Biochemist: The target is a response regulator transcription factor from Actinomycetes.

Target sequence: MRLLEHVHDRRTRDDAAADRLSGQEAKVVTRVARGWTNNEVAADLNLSLSTVKTHLGRIQDKLSLRNRVEIAAWAWEHGIVR

Starting antibody Fv, with heavy (H:) and light (L:) chains each numbered sequentially: VH: QVQLQESGPGLVKPSETLSLTCTVSGGSISSDDYSWGWIRQPPGKGLEWIGSIDYLGYSDYNPSLKSRVTISVDTSKNQFSLKMNSMTAADTAVYYCARIDLVFRPGGDSARGEYFGYWGQGTLVTVSS VL: QSALTQPPSVSGAPGQRVAISCTGSSANIGPANEVHWYQQLPRTAPKLLIYGNNQRASGVPDRFSGSQSGTSASLVITGLQPEDEADYFCQSMDDETDVLVFGTGTKVTVL

Predicted complex (target, then binder):
Amino acid sequence: MRLLEHVHDRRTRDDAAADRLSGQEAKVVTRVARGWTNNEVAADLNLSLSTVKTHLGRIQDKLSLRNRVEIAAWAWEHGIVR
Amino acid sequence: QVQLQESGPGLVKPSETLSLTCTVSGGSISSDDYSWGWIRQPPGKGLEWIGSIDYLGYSDYNPSLKSRVTISVDTSKNQFSLKMNSMTAADTAVYYCARIDLVFRPGGDSARGEYFGYWGQGTLVTVSS
Amino acid sequence: QSALTQPPSVSGAPGQRVAISCTGSSANIGPANEVHWYQQLPRTAPKLLIYGNNQRASGVPDRFSGSQSGTSASLVITGLQPEDEADYFCQSMDDETDVLVFGTGTKVTVL
Repeated sequence: MRLLEHVHDRRTRDDAAADRLSGQEAKVVTRVARGWTNNEVAADLNLSLSTVKTHLGRIQDKLSLRNRVEIAAWAWEHGIVR
Repeated sequence: QVQLQESGPGLVKPSETLSLTCTVSGGSISSDDYSWGWIRQPPGKGLEWIGSIDYLGYSDYNPSLKSRVTISVDTSKNQFSLKMNSMTAADTAVYYCARIDLVFRPGGDSARGEYFGYWGQGTLVTVSS
Repeated sequence: QSALTQPPSVSGAPGQRVAISCTGSSANIGPANEVHWYQQLPRTAPKLLIYGNNQRASGVPDRFSGSQSGTSASLVITGLQPEDEADYFCQSMDDETDVLVFGTGTKVTVL
């Protein structure tokens, strides 16, 4: 039984905070949670690197998170990533 | 002192394709810190962002125009370009190129906003009646 | 919808204070959505005036200032000068559409 499967069984989300993310911001969160670089996110979502950085900054402000590590932890804790 | 200059035809026939080039001087287009954008302004009207590209070729487009717009970059010439298909009279406007700058957070991995730091002088494109 | 709302015009006598509002929504103005301002003199390209809500671009006089509160932003010009007669645009990024969104523009007239 894998640790990630137990994380995915959690269906809790912070509905207020998660609902504040745009569709693109939610896509960025899931890639960051899997350890992707900004360049990898840019390539996958067909966004410029500057737009990826802006989405990260907005995610940090909306969720009151300080860095990429906190974004990833938040995403796994709240069942955003499965 | 970066400078941007638009070049291309000032007159385009209806249904044809607009092709514009922006030449960057006084600085390099090859930078992780900037993107390069196109903006238009119909006579007497406001500003509309068309799209942007970075030196690696990653691009963003205004969804309202995305189906007929392609932006490209040529780092060897320090240039980026706009192609817009199926032109109509509603596309008559002054077209600007610009450098897009970031409001950085500490560390440089994320930003609080994007703005147009430097602009070209603009080129009027008229779609013939 | 995808535009920020500004008054069409404001006016003042030389030496007076004018303020230009820029009104959006929680999707495009707020703590995560900083506002930038441009001045466009007649028949010229726009020029960056204010970035990051309240930071003056290089060479911009300190009589120009910006602020942001709630879903609105404001550009204030004190000590109004004849050369300030221009169009002024705000700009942000809409997080629902990913569009770099401009305001509707305000013509400042110096009386």

Structural biologist: Every structure and binding outcome here is a prediction, and none has been measured.

Biochemist: Is the antibody predicted to bind better with H:F104E?

Structural biologist: Yes, better, so this becomes the running best. In CDR-H3, both H:Phe104 and its replacement only graze target Lys53. A negative charge may suit that lysine's surroundings, though no salt bridge appears. The H:Gly108 backbone gains a hydrogen bond to Lys53, while L:Asp98 stops resting against target Gln24.

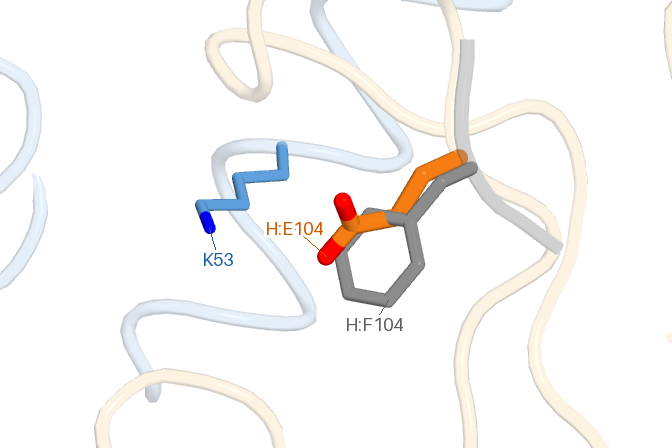
H:F104E beside target Lys53, with the old side chain gray, the new one orange and target residues blue. Dashes in these pictures mark polar contacts in a single prediction; the description keeps to bonds found in a majority of the models.

Biochemist: How would you classify the predicted effect of H:S110G/L:D95Y?

Structural biologist: About unchanged, so neither swap stays. Glycine in CDR-H3 gives up packing on target Leu56 but bonds to Gln60 through its backbone. Tyrosine in CDR-L3 still lies against target Arg58, losing the aspartate's Lys62 salt bridge and Ser22 hydrogen bond. It also removes a like charge near target Glu25, which may offset those losses.

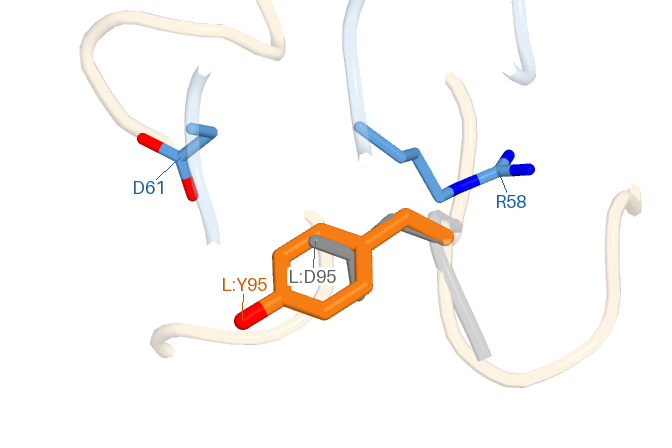
L:D95Y with target Arg58 and Asp61, the old binder overlaid on the new pose.

Biochemist: What does H:L102F do to predicted binding?

Structural biologist: It impairs it, and is dropped. H:Leu102 in CDR-H3 sits against target Ser50. The mutant has no reliable pose, so crowding by the larger ring is only a guess.

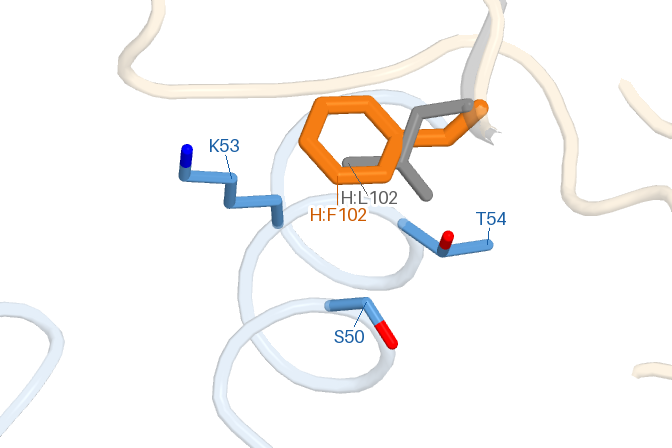
H:L102F with target Ser50, Lys53 and Thr54.

Biochemist: Relative to the running best, would L:E34Y be expected to raise or lower binding?

Structural biologist: Raise it, most likely, and it is kept. This CDR-L1 glutamate has no stable contact, and tyrosine just brushes target Asp61. Removing a negative charge near that aspartate may help, even though H:Arg105 loses its hold on target Gly57 and the H:Gly108 bond disappears.

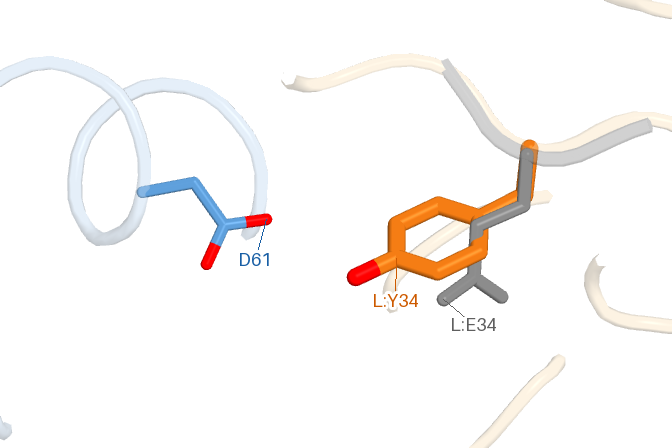
L:E34Y near target Asp61.

Biochemist: Does the model favor binding with H:D33L/H:S110T?

Structural biologist: No, it comes out worse, and both are dropped. Neither residue at H:33 in CDR-H1 touches the target consistently. H:Thr110 keeps serine's Leu56 contact and Gln60 hydrogen bond, and adds packing on Gln60. The contacts don't explain the decline.

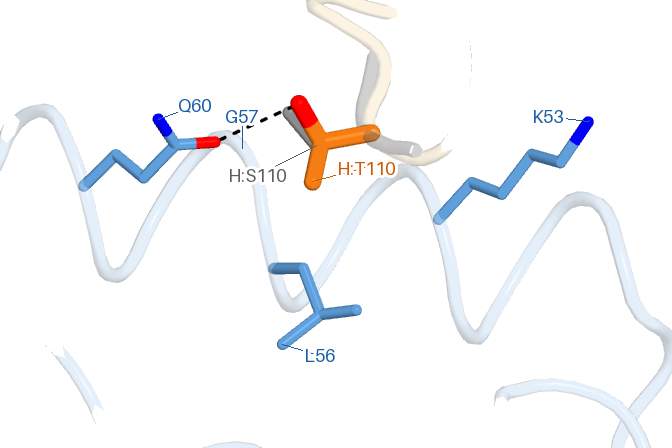
H:S110T with target Lys53, Leu56, Gly57 and Gln60.

Biochemist: Is predicted binding increased, decreased or unchanged with H:L102I?

Structural biologist: Decreased, so leucine stays. Isoleucine meets target Ser50 just as leucine does. Since phenylalanine also fares worse, the site seems to want leucine's particular shape, beyond simple hydrophobicity.

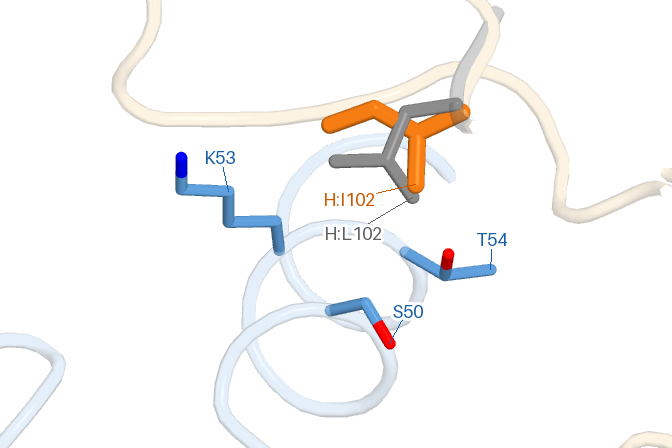
H:L102I with target Ser50, Lys53 and Thr54.

Biochemist: Explain what H:D109E/L:Y34P does in the model.

Structural biologist: It leaves predicted binding about the same, and is not adopted. The longer acid in CDR-H3 keeps the backbone bond to target Asn38 and reaches Arg68 for a salt bridge. Proline loses tyrosine's slight touch on Asp61, and L:Met93 comes off target Thr54. Gains and losses may cancel.

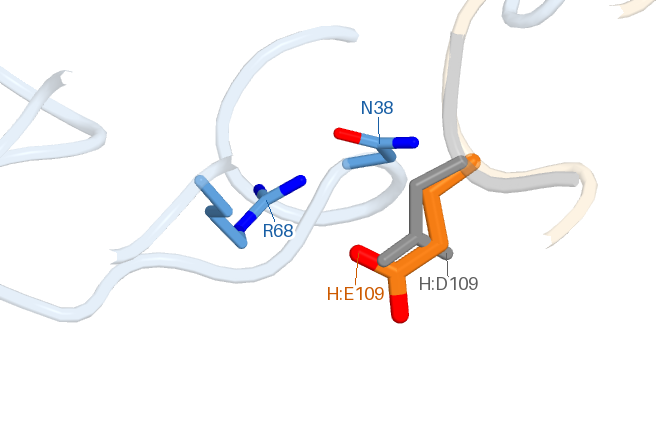
H:D109E with target Asn38 and Arg68.

Biochemist: Would you expect H:S110T/L:E96D to raise or lower binding?

Structural biologist: Lower it, most likely, so the running best stands. Threonine again adds packing on target Gln60. In CDR-L3, L:Glu96 rests on target Ser22, whereas the shorter aspartate scarcely reaches Ser22 or Gln24. Either swap could be responsible, and a salt bridge gained between L:Asp95 and Arg58 doesn't rescue the mutant.

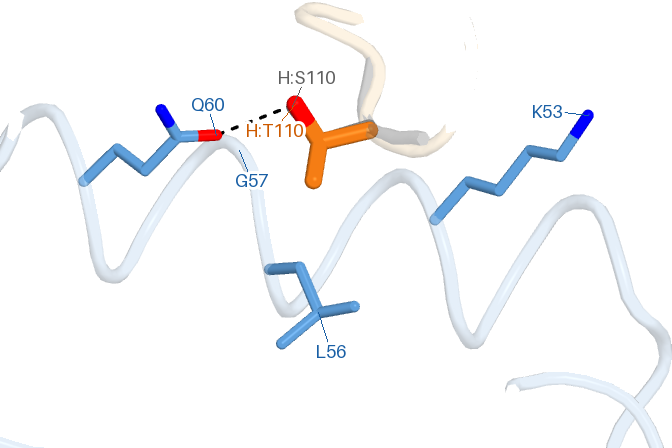
H:S110T among target Lys53, Leu56, Gly57 and Gln60.

Biochemist: Is binding predicted to improve with H:A111Y?

Structural biologist: No, it is far worse, and alanine stays. H:Ala111 in CDR-H3 lies against target Lys53, their backbones hydrogen-bonded. Tyrosine preserves that, adds another bond to Lys53 and touches Ser50. But H:Asp109 loses Asn38 and L:Met93 loses Thr54, suggesting that the bulky ring disturbs the surrounding fit.

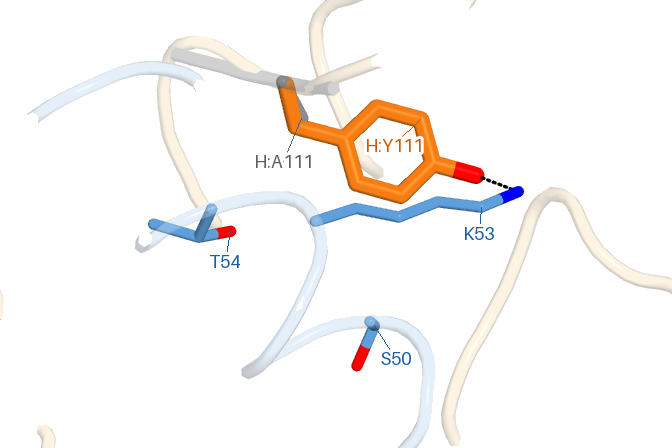
H:A111Y with target Ser50, Lys53 and Thr54.

Biochemist: How do the predictions classify H:G113H/L:D95I?

Structural biologist: Roughly unchanged, and neither is kept. H:Gly113 in CDR-H3 skims target Thr54, while histidine makes no lasting contact. Isoleucine gives up all of L:Asp95's contacts, along with its likely repulsion from Glu25. The pose shifts and the heavy chain rearranges its hydrogen bonds around target Ser48 to Ser50, perhaps compensating.

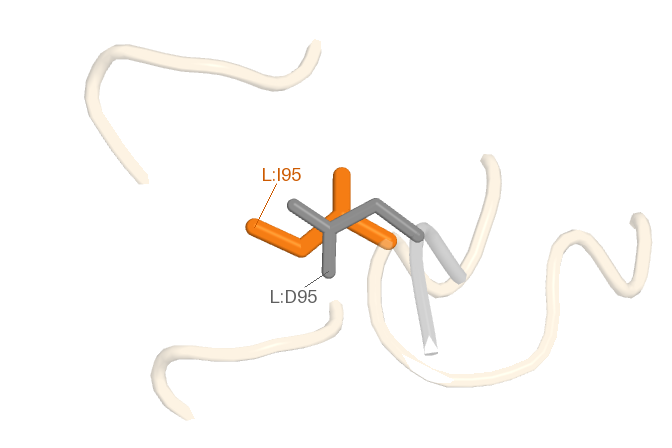
L:D95I, with the old binder overlaid on the new pose and no target residue close enough to draw.

Biochemist: What does H:A111P/L:M93L do to modelled binding?

Structural biologist: It impairs it severely, so both are discarded. The model cannot place this mutant with confidence. Proline lacks the backbone NH that alanine may use to bond to Lys53, and leucine may not reproduce the reach of L:Met93, in CDR-L3, across target Thr51, Thr54 and Arg58. Their effects can't be separated.

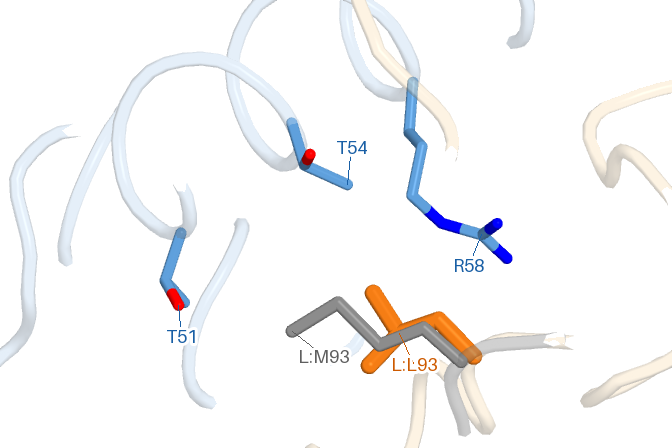
L:M93L with target Thr51, Thr54 and Arg58.

Biochemist: Should H:S110T alone raise or lower predicted binding?

Structural biologist: Lower it, most likely, so serine stays. It keeps the old contacts and adds packing on Gln60, yet the extra methyl seems poorly accommodated. This swap could therefore account for the decline in both earlier pairs containing it.

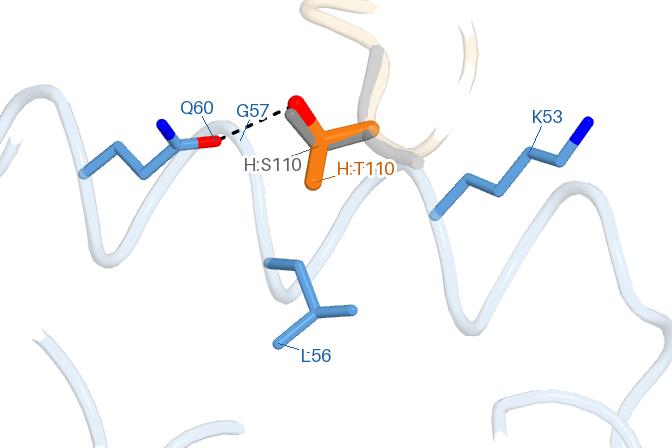
H:S110T with target Lys53, Leu56, Gly57 and Gln60.

Biochemist: Is the antibody expected to bind better with H:D32F/H:E114F?

Structural biologist: No, far worse, and neither survives. In CDR-H1, H:Phe32 still touches target Leu49 but loses a backbone bond to Lys53. In CDR-H3, H:Phe114 rests on Thr54, giving up glutamate's Ser50 contact and its hydrogen bonds to Thr51 and Thr54. L:Met93 also leaves both threonines, so crowding is plausible.

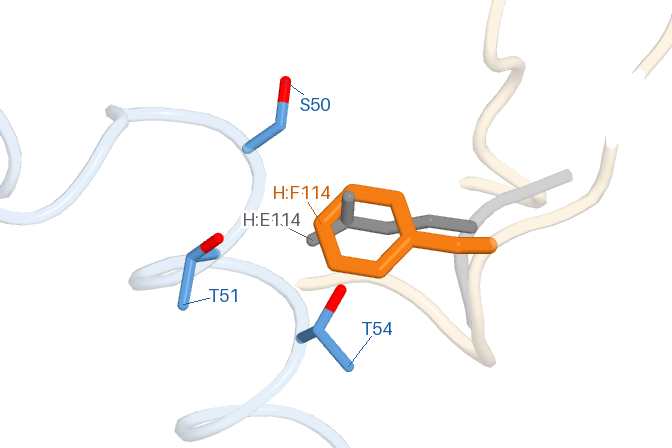
H:E114F with target Ser50, Thr51 and Thr54.

Biochemist: How would you classify predicted binding with H:Y34D/H:E114L?

Structural biologist: Increased, making this the running best. H:Tyr34 in CDR-H1 has no steady contact, and aspartate only grazes Ser50, but neighboring H:Asp33 gains a salt bridge to target Lys53. H:Leu114 keeps the Ser50 packing without glutamate's hydrogen bonds. Those bonds thus look dispensable, perhaps because burying a charge is costly, though neither swap can be credited alone.

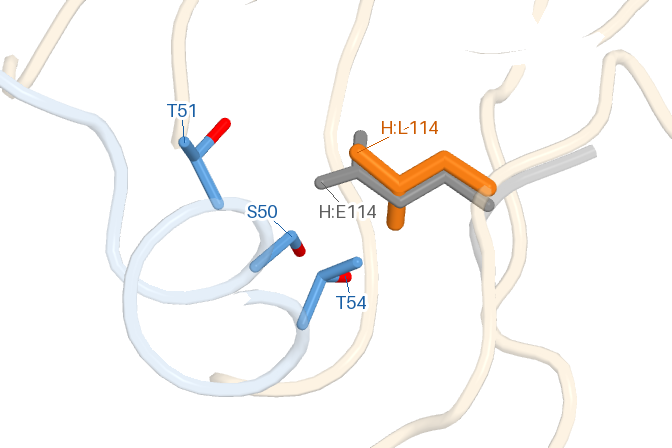
H:E114L with target Ser50, Thr51 and Thr54.

Biochemist: Explain what L:A32V/L:N33Y does in the predictions.

Structural biologist: It enhances predicted binding, and both are carried forward. In CDR-L1, alanine touches target Arg58 and Lys62, while valine touches Asp61 and Lys62. Asparagine hardly reaches Arg58, but tyrosine lies against Arg58 and Lys62 and hydrogen-bonds to the lysine. L:Asp95 also gains a salt bridge to Arg58. Together the swaps probably cover these long side chains better.

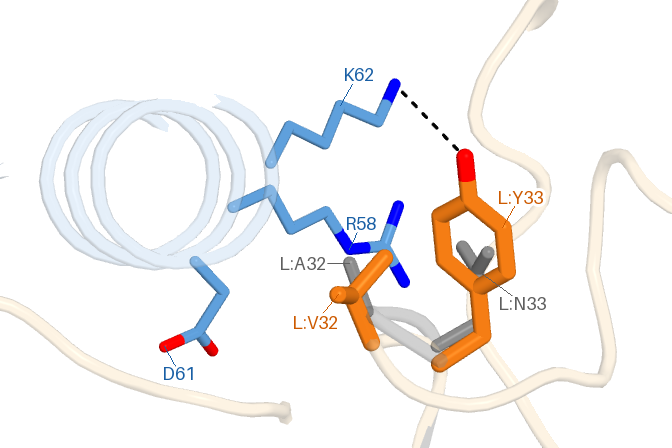
L:A32V/L:N33Y with target Arg58, Asp61 and Lys62.

Biochemist: Would H:D32E/H:D109H be expected to raise or lower binding?

Structural biologist: Neither; it would likely leave binding about the same, so the running best stands. H:Glu32 trades packing on Leu49 for packing and a salt bridge with Lys53, which already has H:Asp33 as a partner. At H:109, both residues only skim target Asn38, Lys53 and Leu56.

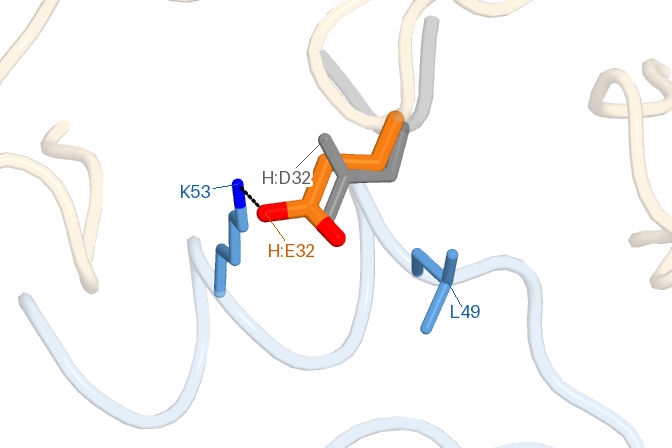
H:D32E with target Leu49 and Lys53.

Biochemist: Which design is best overall?

Structural biologist: The one carrying H:Y34D/H:F104E/H:E114L/L:A32V/L:N33Y/L:E34Y. It is predicted to bind far better than the start, with a confidently modelled interface.

Its sequence: VH: QVQLQESGPGLVKPSETLSLTCTVSGGSISSDDDSWGWIRQPPGKGLEWIGSIDYLGYSDYNPSLKSRVTISVDTSKNQFSLKMNSMTAADTAVYYCARIDLVERPGGDSARGLYFGYWGQGTLVTVSS VL: QSALTQPPSVSGAPGQRVAISCTGSSANIGPVYYVHWYQQLPRTAPKLLIYGNNQRASGVPDRFSGSQSGTSASLVITGLQPEDEADYFCQSMDDETDVLVFGTGTKVTVL

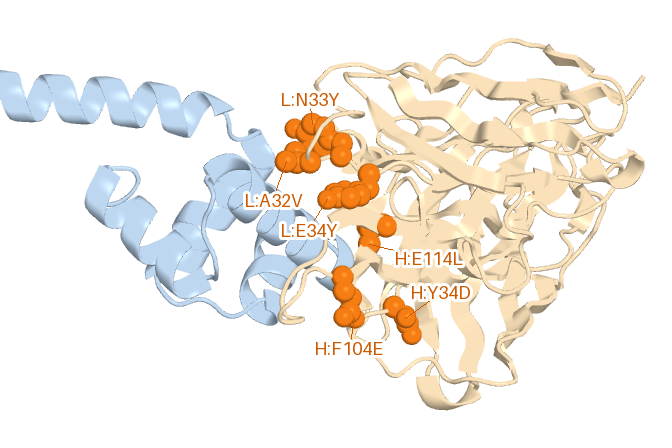
The whole final complex, target pale blue and binder pale orange, with side chains that differ from the start as orange spheres.

Biochemist: What does this target want from a binder?

Structural biologist: The predictions favor a close fit along its helical surface from Leu49 to Lys62. At one end, H:Ser35, H:Asp54 and H:Asp60 hydrogen-bond to the stretch from Ser48 to Thr51, and aromatic H:Tyr58 covers Ala42, Ala43 and Leu49, although no mutant tests these binder residues. In the middle, the models favor leucines at H:102 and H:114 against Ser50, small residues at H:110 and H:111, and L:Met93 across Thr54 and Arg58.

Charges are matched: H:Asp33 meets Lys53, H:Arg105 and H:Arg112 meet Asp61, and L:Asp95 meets Arg58 and Lys62, though it seems replaceable. The models also favor glutamate at H:104, valine and tyrosine together at L:32 and L:33, and a neutral residue at L:34.

They disfavor aromatics at H:102 and H:111, beta-branched residues at H:102 and H:110, and, less certainly, proline at H:111 or phenylalanine at H:114. Extra contacts alone don't ensure better predicted binding.